The target is an HPr family phosphocarrier protein from Eubacteriales, possibly one domain of the full protein. The site combines a largely hydrophobic helical patch with neighbouring strands and polar loops.

Target sequence: MIVKPITFPNHQPLNRTLAAQVVQTASRFDARVMIRRHQKVVNAKSMLGLLSLDADEQNEMFLVCDGADEEAASAAVLPFFEA

Starting design, a 94-residue minibinder: MSIIDELERYKRILENADPDDEEIAEDLFVDIFFLLRDNGGRFFRYLRPHFRRVIRAVNDDQADGGGLTAANTRRLFRFIRRIIDYLLRELRAA

This is the structural model for those sequences.
Amino acid sequence: MIVKPITFPNHQPLNRTLAAQVVQTASRFDARVMIRRHQKVVNAKSMLGLLSLDADEQNEMFLVCDGADEEAASAAVLPFFEA
Amino acid sequence: MSIIDELERYKRILENADPDDEEIAEDLFVDIFFLLRDNGGRFFRYLRPHFRRVIRAVNDDQADGGGLTAANTRRLFRFIRRIIDYLLRELRAA
Repeated sequence: MIVKPITFPNHQPLNRTLAAQVVQTASRFDARVMIRRHQKVVNAKSMLGLLSLDADEQNEMFLVCDGADEEAASAAVLPFFEA
Repeated sequence: MSIIDELERYKRILENADPDDEEIAEDLFVDIFFLLRDNGGRFFRYLRPHFRRVIRAVNDDQADGGGLTAANTRRLFRFIRRIIDYLLRELRAA
């Protein structure tokens, strides 16, 4: 399991294009790709999951990849969220 | 294309959709969310808590890697219908 701290790019919520790119990229991997914020875990392979990621500046977020290809998944998805 | 034109297009898609089609339900929900966030002004501020509540309910289904349940797909369609009808009424009255 790989856990990396992440933030919204430019401290703004994901726009439609960026969210679609994250879903498409995460969906290429067998590993679970999730974003954890506070008490909730959301599926990064789902647009609905990503829509729950409002730009709440006070909540830390983490990229969580867990599976056989978790390192590749983390490496591919992490650049969308590095601030 | 105006917000009313987009909402009328979404309403047609909704009315012709299979009520168990989770992809259409998700697509419409996402489309309306971004339409309002980018263009909705006060309507987005008012409706944002309602969007958040529905997203939380359906994300619990997907947290274990599964798709949407039939019940949550229908919840999305009911929510989408209420939002479209509300917005069309408000925008046409303005």

At the start, binder helices 2 and 3 cover the target's Met47, Leu48, Leu51 and Ser52, with salt bridges to its Arg16 and Asp54. All structures and binding changes here are predictions, not measurements. Each design makes swaps in the baseline, the best binder so far, and is compared with it.

## Design 1

What happens with Asp31→Thr and Arg37→Glu in helix 2, plus Ile55→Phe in helix 3?

Result: Predicted affinity is lower, and the baseline stays. No reliable binding pose emerges. Originally, Asp31 pairs with target Arg16, Arg37 touches target Pro13 and hydrogen-bonds to the Leu14 backbone, and Ile55 rests on target Leu51 and Ser52. Altered charge or added bulk could be responsible, but the swaps cannot be separated.

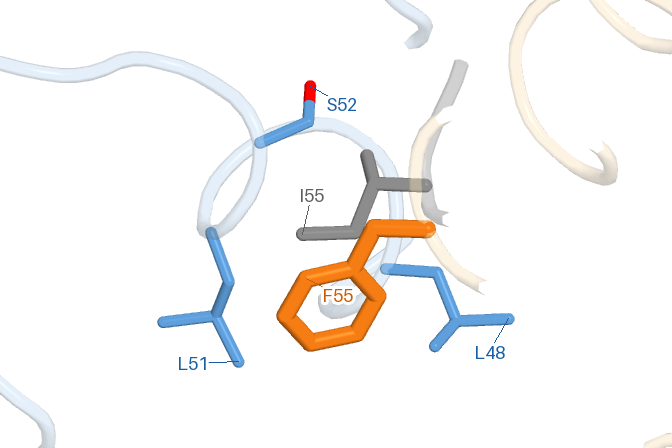
Ile55→Phe beside target Leu48, Leu51 and Ser52, with the old side chain gray, the new one orange and target residues blue. Each close-up shows one of several predicted models, with close polar atoms joined by dashes; the description keeps to bonds found in a majority of the models.

## Design 2

Does Asp27→Glu, a longer acid in helix 2, make a difference?

Result: Predicted affinity is essentially unchanged, so the baseline stands. Neither acid makes a lasting contact with the target. Binder Arg37 loses touch with target Pro13, at no evident cost.

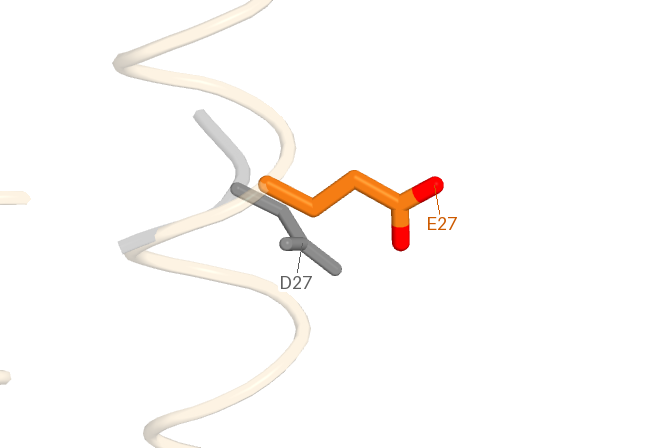
Asp27→Glu, with no target residue close enough to draw.

## Design 3

What does Phe34→Asp do in helix 2?

Result: This swap is expected to reduce affinity sharply and is dropped. Phe34 lies against target Asn15, Arg16 and Leu51; with Asp, the binder cannot be placed confidently. An acid might seem a good partner for arginine, but it probably cannot replace the ring's broad nonpolar surface and would be costly to bury beside leucine.

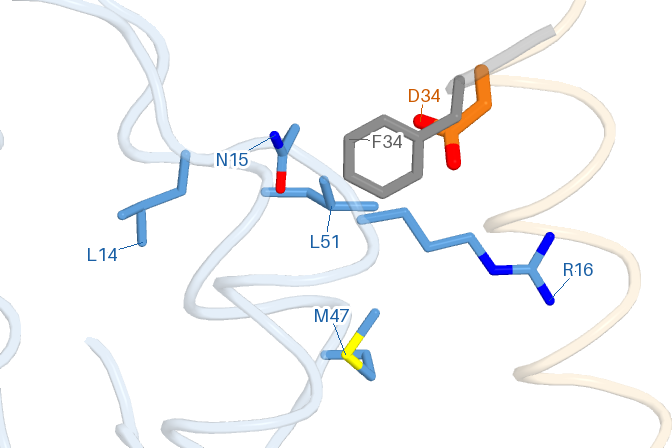
Phe34→Asp with target Leu14, Asn15, Arg16, Met47 and Leu51.

## Design 4

How do Val30→Ala and Phe33→Arg in helix 2 fare with Leu76→Phe in helix 4?

Result: Predicted affinity is much lower, and none is kept. In the baseline, Val30 meets target Met47 and Leu51, Phe33 also covers Leu51, and Leu76 only grazes target Leu48. The variant has no dependable pose. Less hydrophobic cover and a charge beside Leu51 are plausible causes, though the bulkier Phe76 may contribute.

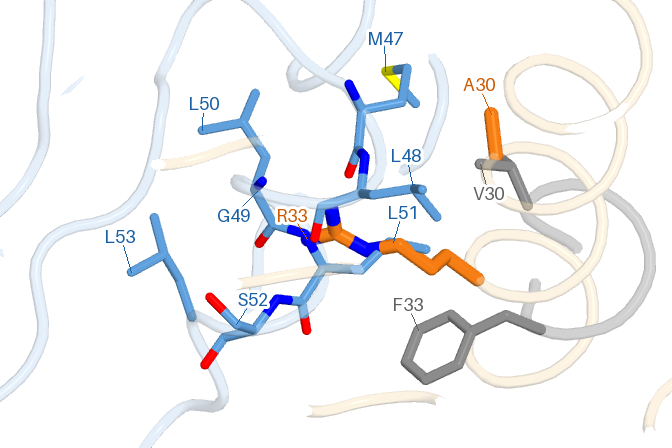
Val30→Ala and Phe33→Arg, laid onto the earlier design's pose, with target residues Met47 through Leu53.

## Design 5

What comes of Arg52→Lys in helix 3?

Result: Predicted affinity holds about level, leaving the baseline in place. Lysine keeps the positive charge and preserves arginine's salt bridge to target Asp54. Elsewhere, binder Phe34 picks up target Met47, while binder Arg37 leaves target Pro13.

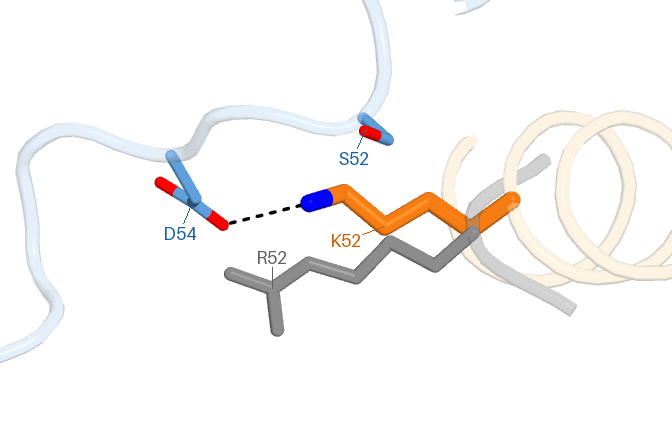
Arg52→Lys with target Ser52 and Asp54.

## Design 6

What is the effect of Ala63→Leu in helix 3?

Result: The swap is expected to enhance affinity and enters the baseline. Alanine makes no steady contact, whereas leucine reaches Val41 and Val42 on a target strand. Binder Asn59 gains a hydrogen bond to the Val41 backbone, and binder Gln62 a backbone hydrogen bond with target Asn43, although Arg37 loses target Pro13. The larger nonpolar side chain appears to extend the interface and settle the helix against the strand.

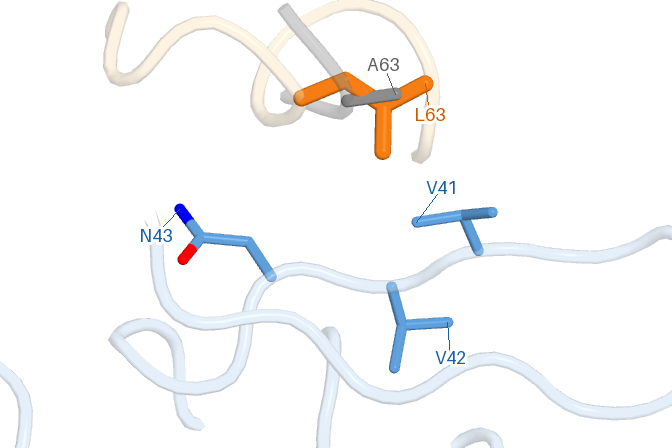
Ala63→Leu with target Val41, Val42 and Asn43.

## Design 7

What follows from Arg52→Gln in helix 3 together with Gly66→Asn in a loop?

Result: Predicted affinity is higher, and both swaps carry forward. In the preceding baseline, Arg52 only brushes target Asp54. Gln52 instead hydrogen-bonds to the backbone of target Leu51 and rests against Ser52, while binder Val30 loses its Leu51 contact. Position 66 has no steady target contact either way. Trading a marginal charge pair for a hydrogen bond may help, but an effect of the loop swap cannot be excluded.

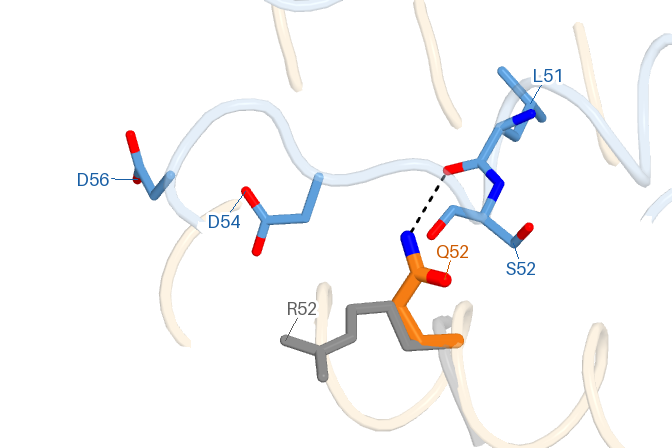
Arg52→Gln with target Leu51, Ser52, Asp54 and Asp56.

## Design 8

How does the binder respond to Val30→Leu in helix 2?

Result: Predicted affinity falls steeply, and valine stays. Val30 touches target Met47, while leucine reaches Leu48 and Leu51 as well. However, binder Phe29 loses target Leu51, Phe34 loses target Asn15, and Gln52 no longer rests on target Ser52. The larger side chain seems to prop the surfaces apart, improving its own contacts at its neighbours' expense.

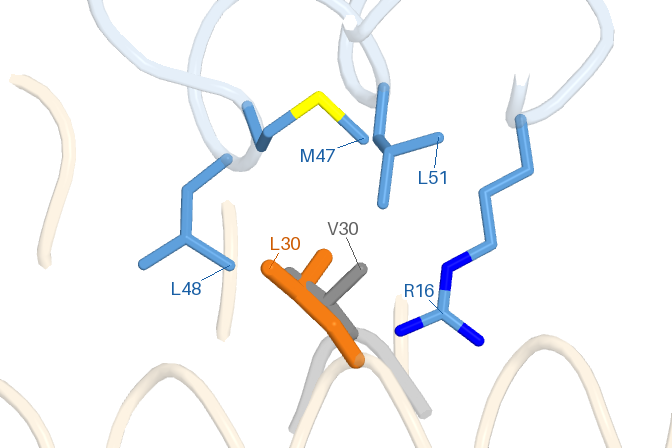
Val30→Leu with target Arg16, Met47, Leu48 and Leu51.

## Design 9

Does Ile55→Leu, a change of shape in helix 3, matter?

Result: Leucine is expected to enhance affinity and joins the baseline. It keeps isoleucine's contacts with target Leu51 and Ser52 and adds Leu48, and binder Val30 regains target Leu51. The two side chains are the same size, so branching farther from the backbone probably fits this patch better.

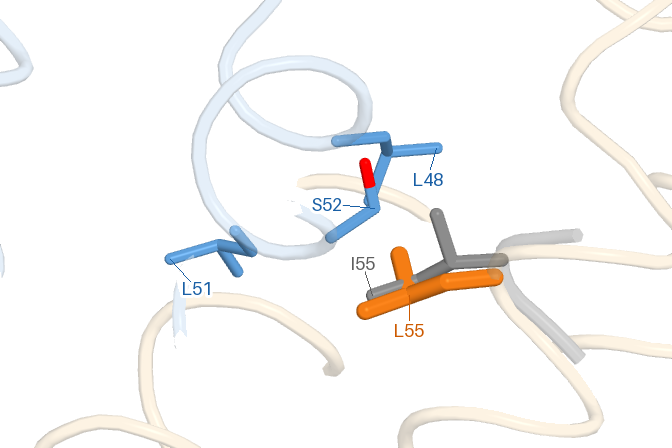
Ile55→Leu with target Leu48, Leu51 and Ser52.

## Design 10

What about Glu26→Trp in helix 2 with Leu68→Thr in a loop?

Result: The pair is expected to reduce affinity greatly and is discarded. Trp26 touches target Leu48 as glutamate does, but Thr68 gives up leucine's contact with it. Binder Phe29 also loses Leu48, and the hydrogen bonds from Asn59 and Gln62 to target Val41 and Asn43 disappear. Crowding by tryptophan, lost cover from the loop, or both could shift the binder.

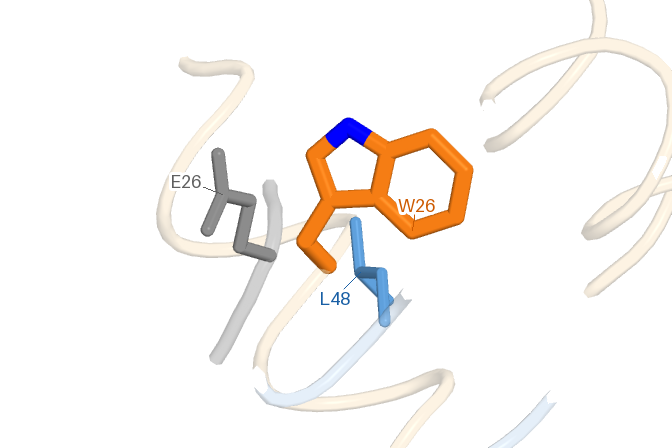
Glu26→Trp with target Leu48.

## Design 11

What do Gln52→Ile and Leu55→Phe do together in helix 3?

Result: Predicted affinity is far lower, so the baseline is retained. Ile52 touches target Ala55, giving up glutamine's hydrogen bond to the Leu51 backbone and its Ser52 contact. Phe55 meets the same target residues as leucine, but binder Phe29 loses target Leu51. The missing hydrogen bond and the larger ring are both plausible causes.

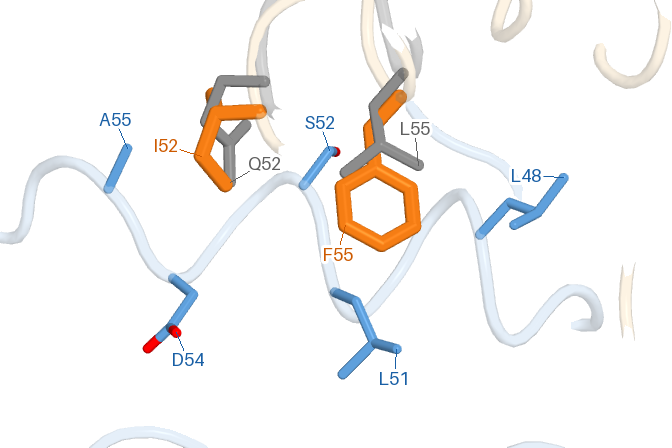
Leu55→Phe and Gln52→Ile with target Leu48, Leu51, Ser52, Asp54 and Ala55.

## Design 12

Where do Glu26→Ile and Phe33→Ile in helix 2, plus Asn59→Gly in helix 3, lead?

Result: Predicted affinity drops a long way, and all are rejected. Ile26 and Ile33 keep their predecessors' contacts with target Leu48 and Leu51, respectively. Gly59 loses the hydrogen bond to the target's Val41 backbone, and binder Phe29 slips off Leu51. Glycine may also loosen the helix, though no single swap can be blamed.

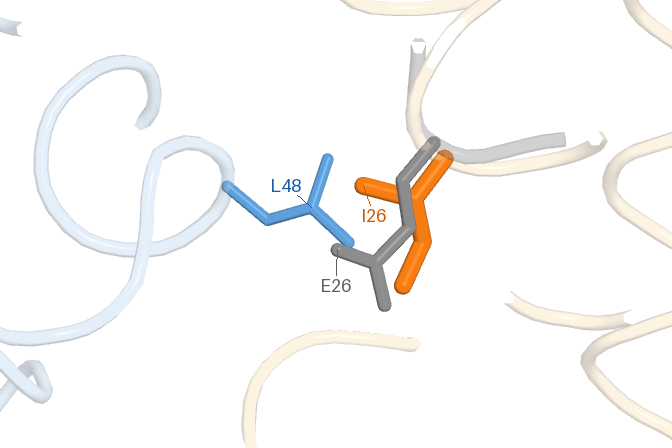
Glu26→Ile with target Leu48.

## Design 13

How do Ile13→Arg in helix 1, Val30→Thr in helix 2 and Gln62→Leu in helix 3 combine?

Result: Together they are expected to enhance affinity, and they form the new baseline. Position 13 makes no steady target contact before or after. Threonine, close to valine in shape, keeps target Met47 and Leu51. Leu62 gives up glutamine's hydrogen bond to target Ser46 but retains the Leu48 contact and the backbone hydrogen bond with Asn43. Binder Leu63 gains target Asn43, while Leu68 loses target Leu48. A nonpolar side chain at 62 may suit Leu48 better, but its share of the gain is unknown.

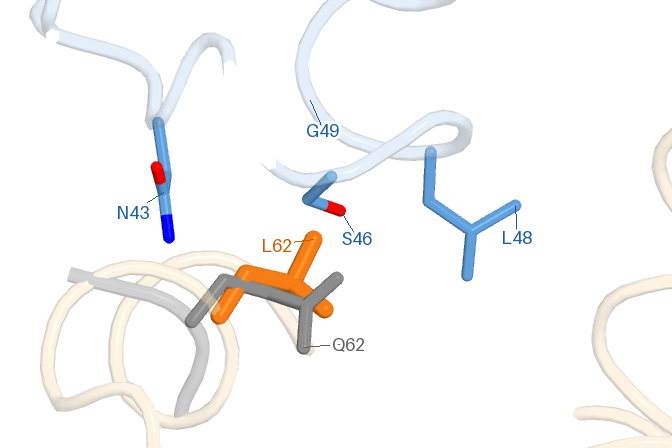
Gln62→Leu with target Asn43, Ser46, Leu48 and Gly49.

## Design 14

What changes with Phe43→Leu in helix 3 and Asp85→Arg in helix 4?

Result: Predicted affinity is much the same, and neither is adopted. Neither position engages the target with its old or new side chain. Binder Phe33 gains a contact and Arg37 a salt bridge with target Asp54, while Leu63 loses target Asn43, with no clear net effect.

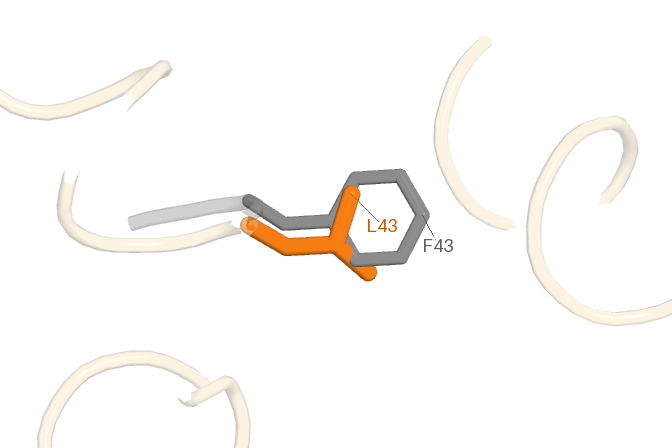
Phe43→Leu, with no target residue near enough to show.

## Design 15

Do Ile3→Thr in helix 1 and Asp60→Gly in helix 3 alter binding?

Result: The pair is expected to leave affinity about where it is, and the baseline remains. Both positions lack steady target contacts before and after, which probably explains the tolerance.

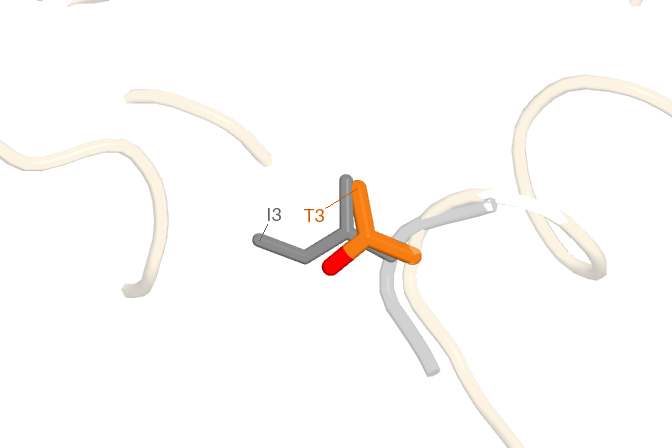
Ile3→Thr, with no target residue within drawing range.

## Design 16

What happens when Asp31→Ser in helix 2 accompanies Arg81→Lys in helix 4?

Result: There is no clear change in predicted affinity, so neither is kept. Asp31's salt bridge to target Arg16 becomes a hydrogen bond from serine, and binder Asp27 takes up a salt bridge with that arginine. Position 81 stays out of steady contact.

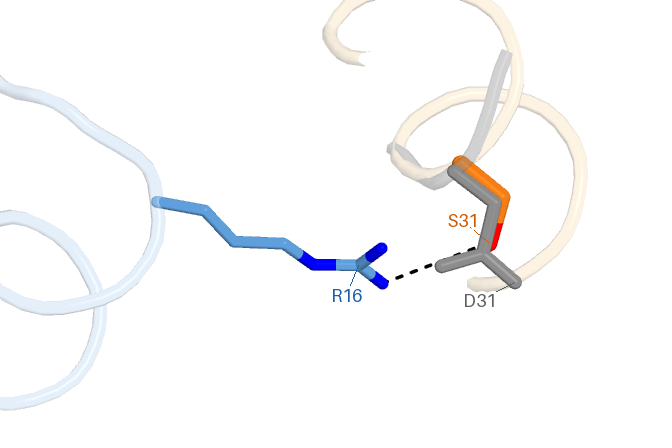
Asp31→Ser with target Arg16.

## Design 17

What does Asp31→Ser do on its own?

Result: Predicted affinity is again level, and Asp31 stays. Serine hydrogen-bonds to target Arg16 while binder Asp27, one helical turn away, supplies the salt bridge. This suggests that the flexible arginine can accept a neighbouring acid as its partner.

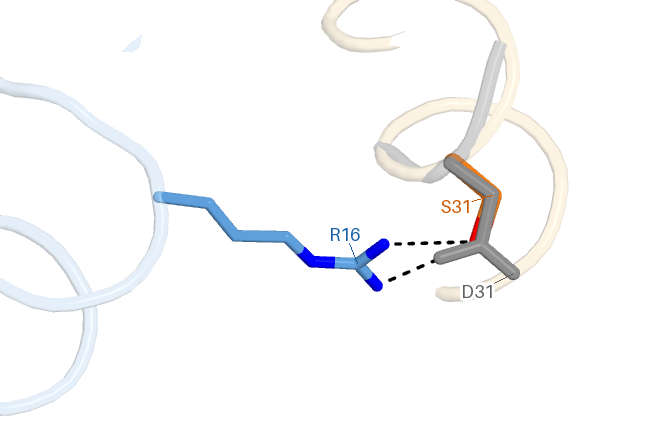
The single swap Asp31→Ser beside target Arg16.

## Design 18

Does Ile32→Leu in helix 2 have an effect?

Result: The swap is expected to be roughly neutral for affinity and is not carried forward. Neither side chain holds a contact with the target. Binder Leu63 newly touches target Met34, without apparent benefit.

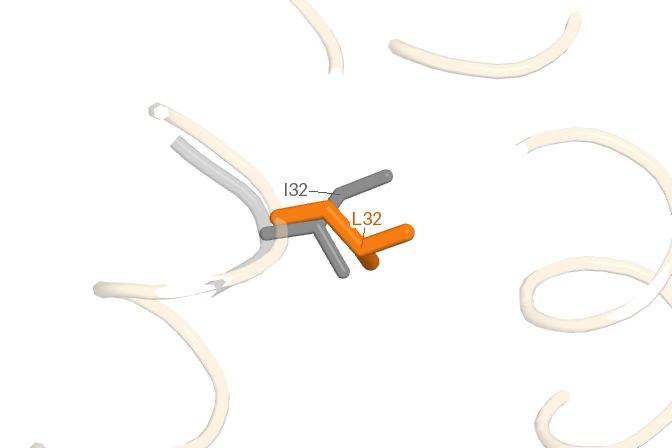
Ile32→Leu, with no target residue close enough to appear.

## Design 19

How does Asp31→Ser fare alongside Arg9→Glu in helix 1 and Phe44→Trp in helix 3?

Result: Predicted affinity barely differs, and the baseline holds. Positions 9 and 44 have no steady target contacts in either form. Ser31 and Asp27 again share target Arg16 in place of the Asp31 salt bridge, while binder Leu63 loses target Asn43.

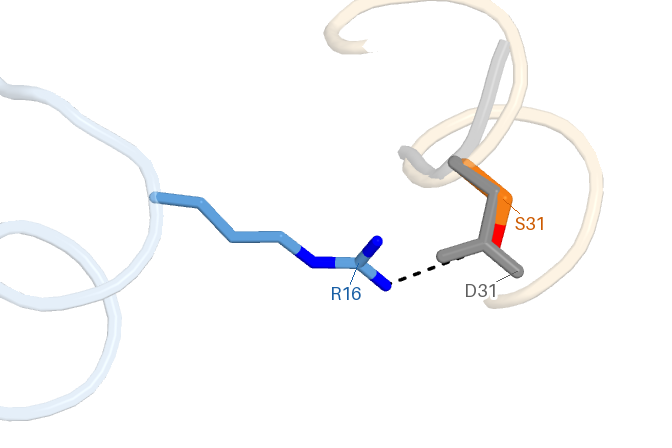
Asp31→Ser from this design, with target Arg16.

## What this target wants

Design 13 is the best overall, with a confidently modelled interface and far higher predicted affinity than the start. It carries Ile13→Arg, Val30→Thr, Arg52→Gln, Ile55→Leu, Gln62→Leu, Ala63→Leu and Gly66→Asn.

Final sequence: MSIIDELERYKRRLENADPDDEEIAEDLFTDIFFLLRDNGGRFFRYLRPHFQRVLRAVNDDLLDGNGLTAANTRRLFRFIRRIIDYLLRELRAA

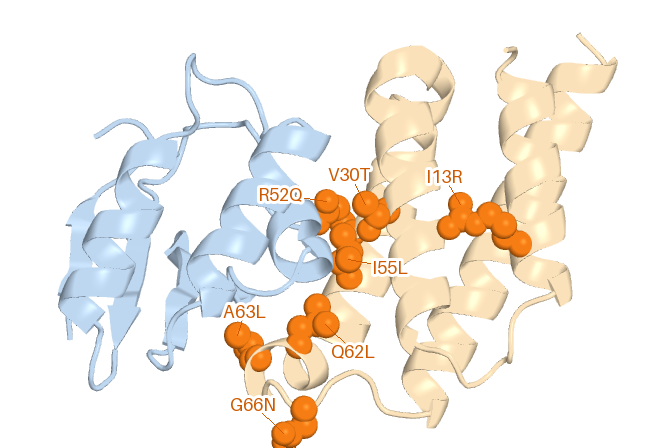
The final complex, with the target pale blue, the binder pale orange and side chains that differ from the start as orange spheres.

The predictions favor closely fitted hydrophobic cover over target Met47, Leu48 and Leu51. Binder Phe29, Phe33 and Phe34 supply rings, position 30 suits a compact valine or threonine, and position 55 prefers leucine to isoleucine. Leucine at 63 extends the interface to target Val41 and Val42. Glu26 and Leu62 flank target Leu48, though neither is tested alone.

Around this patch, the favored design uses polar side chains: Arg37, Gln52 and Asn59 hydrogen-bond to the backbone of target Leu14, Leu51 and Val41, respectively. Binder Arg48 pairs with target Asp54, and target Arg16 can take its acid partner from binder position 31 or 27.

The clearest things to avoid are aspartate at binder position 34 and leucine at 30. Large rings at 26 or 55, replacing Phe33, and removing the hydrogen bonds at 52 or 59 also warrant caution, though these appear only in combinations with lower predicted affinity. Overall, the predictions favor side chains that add contact without displacing their neighbours.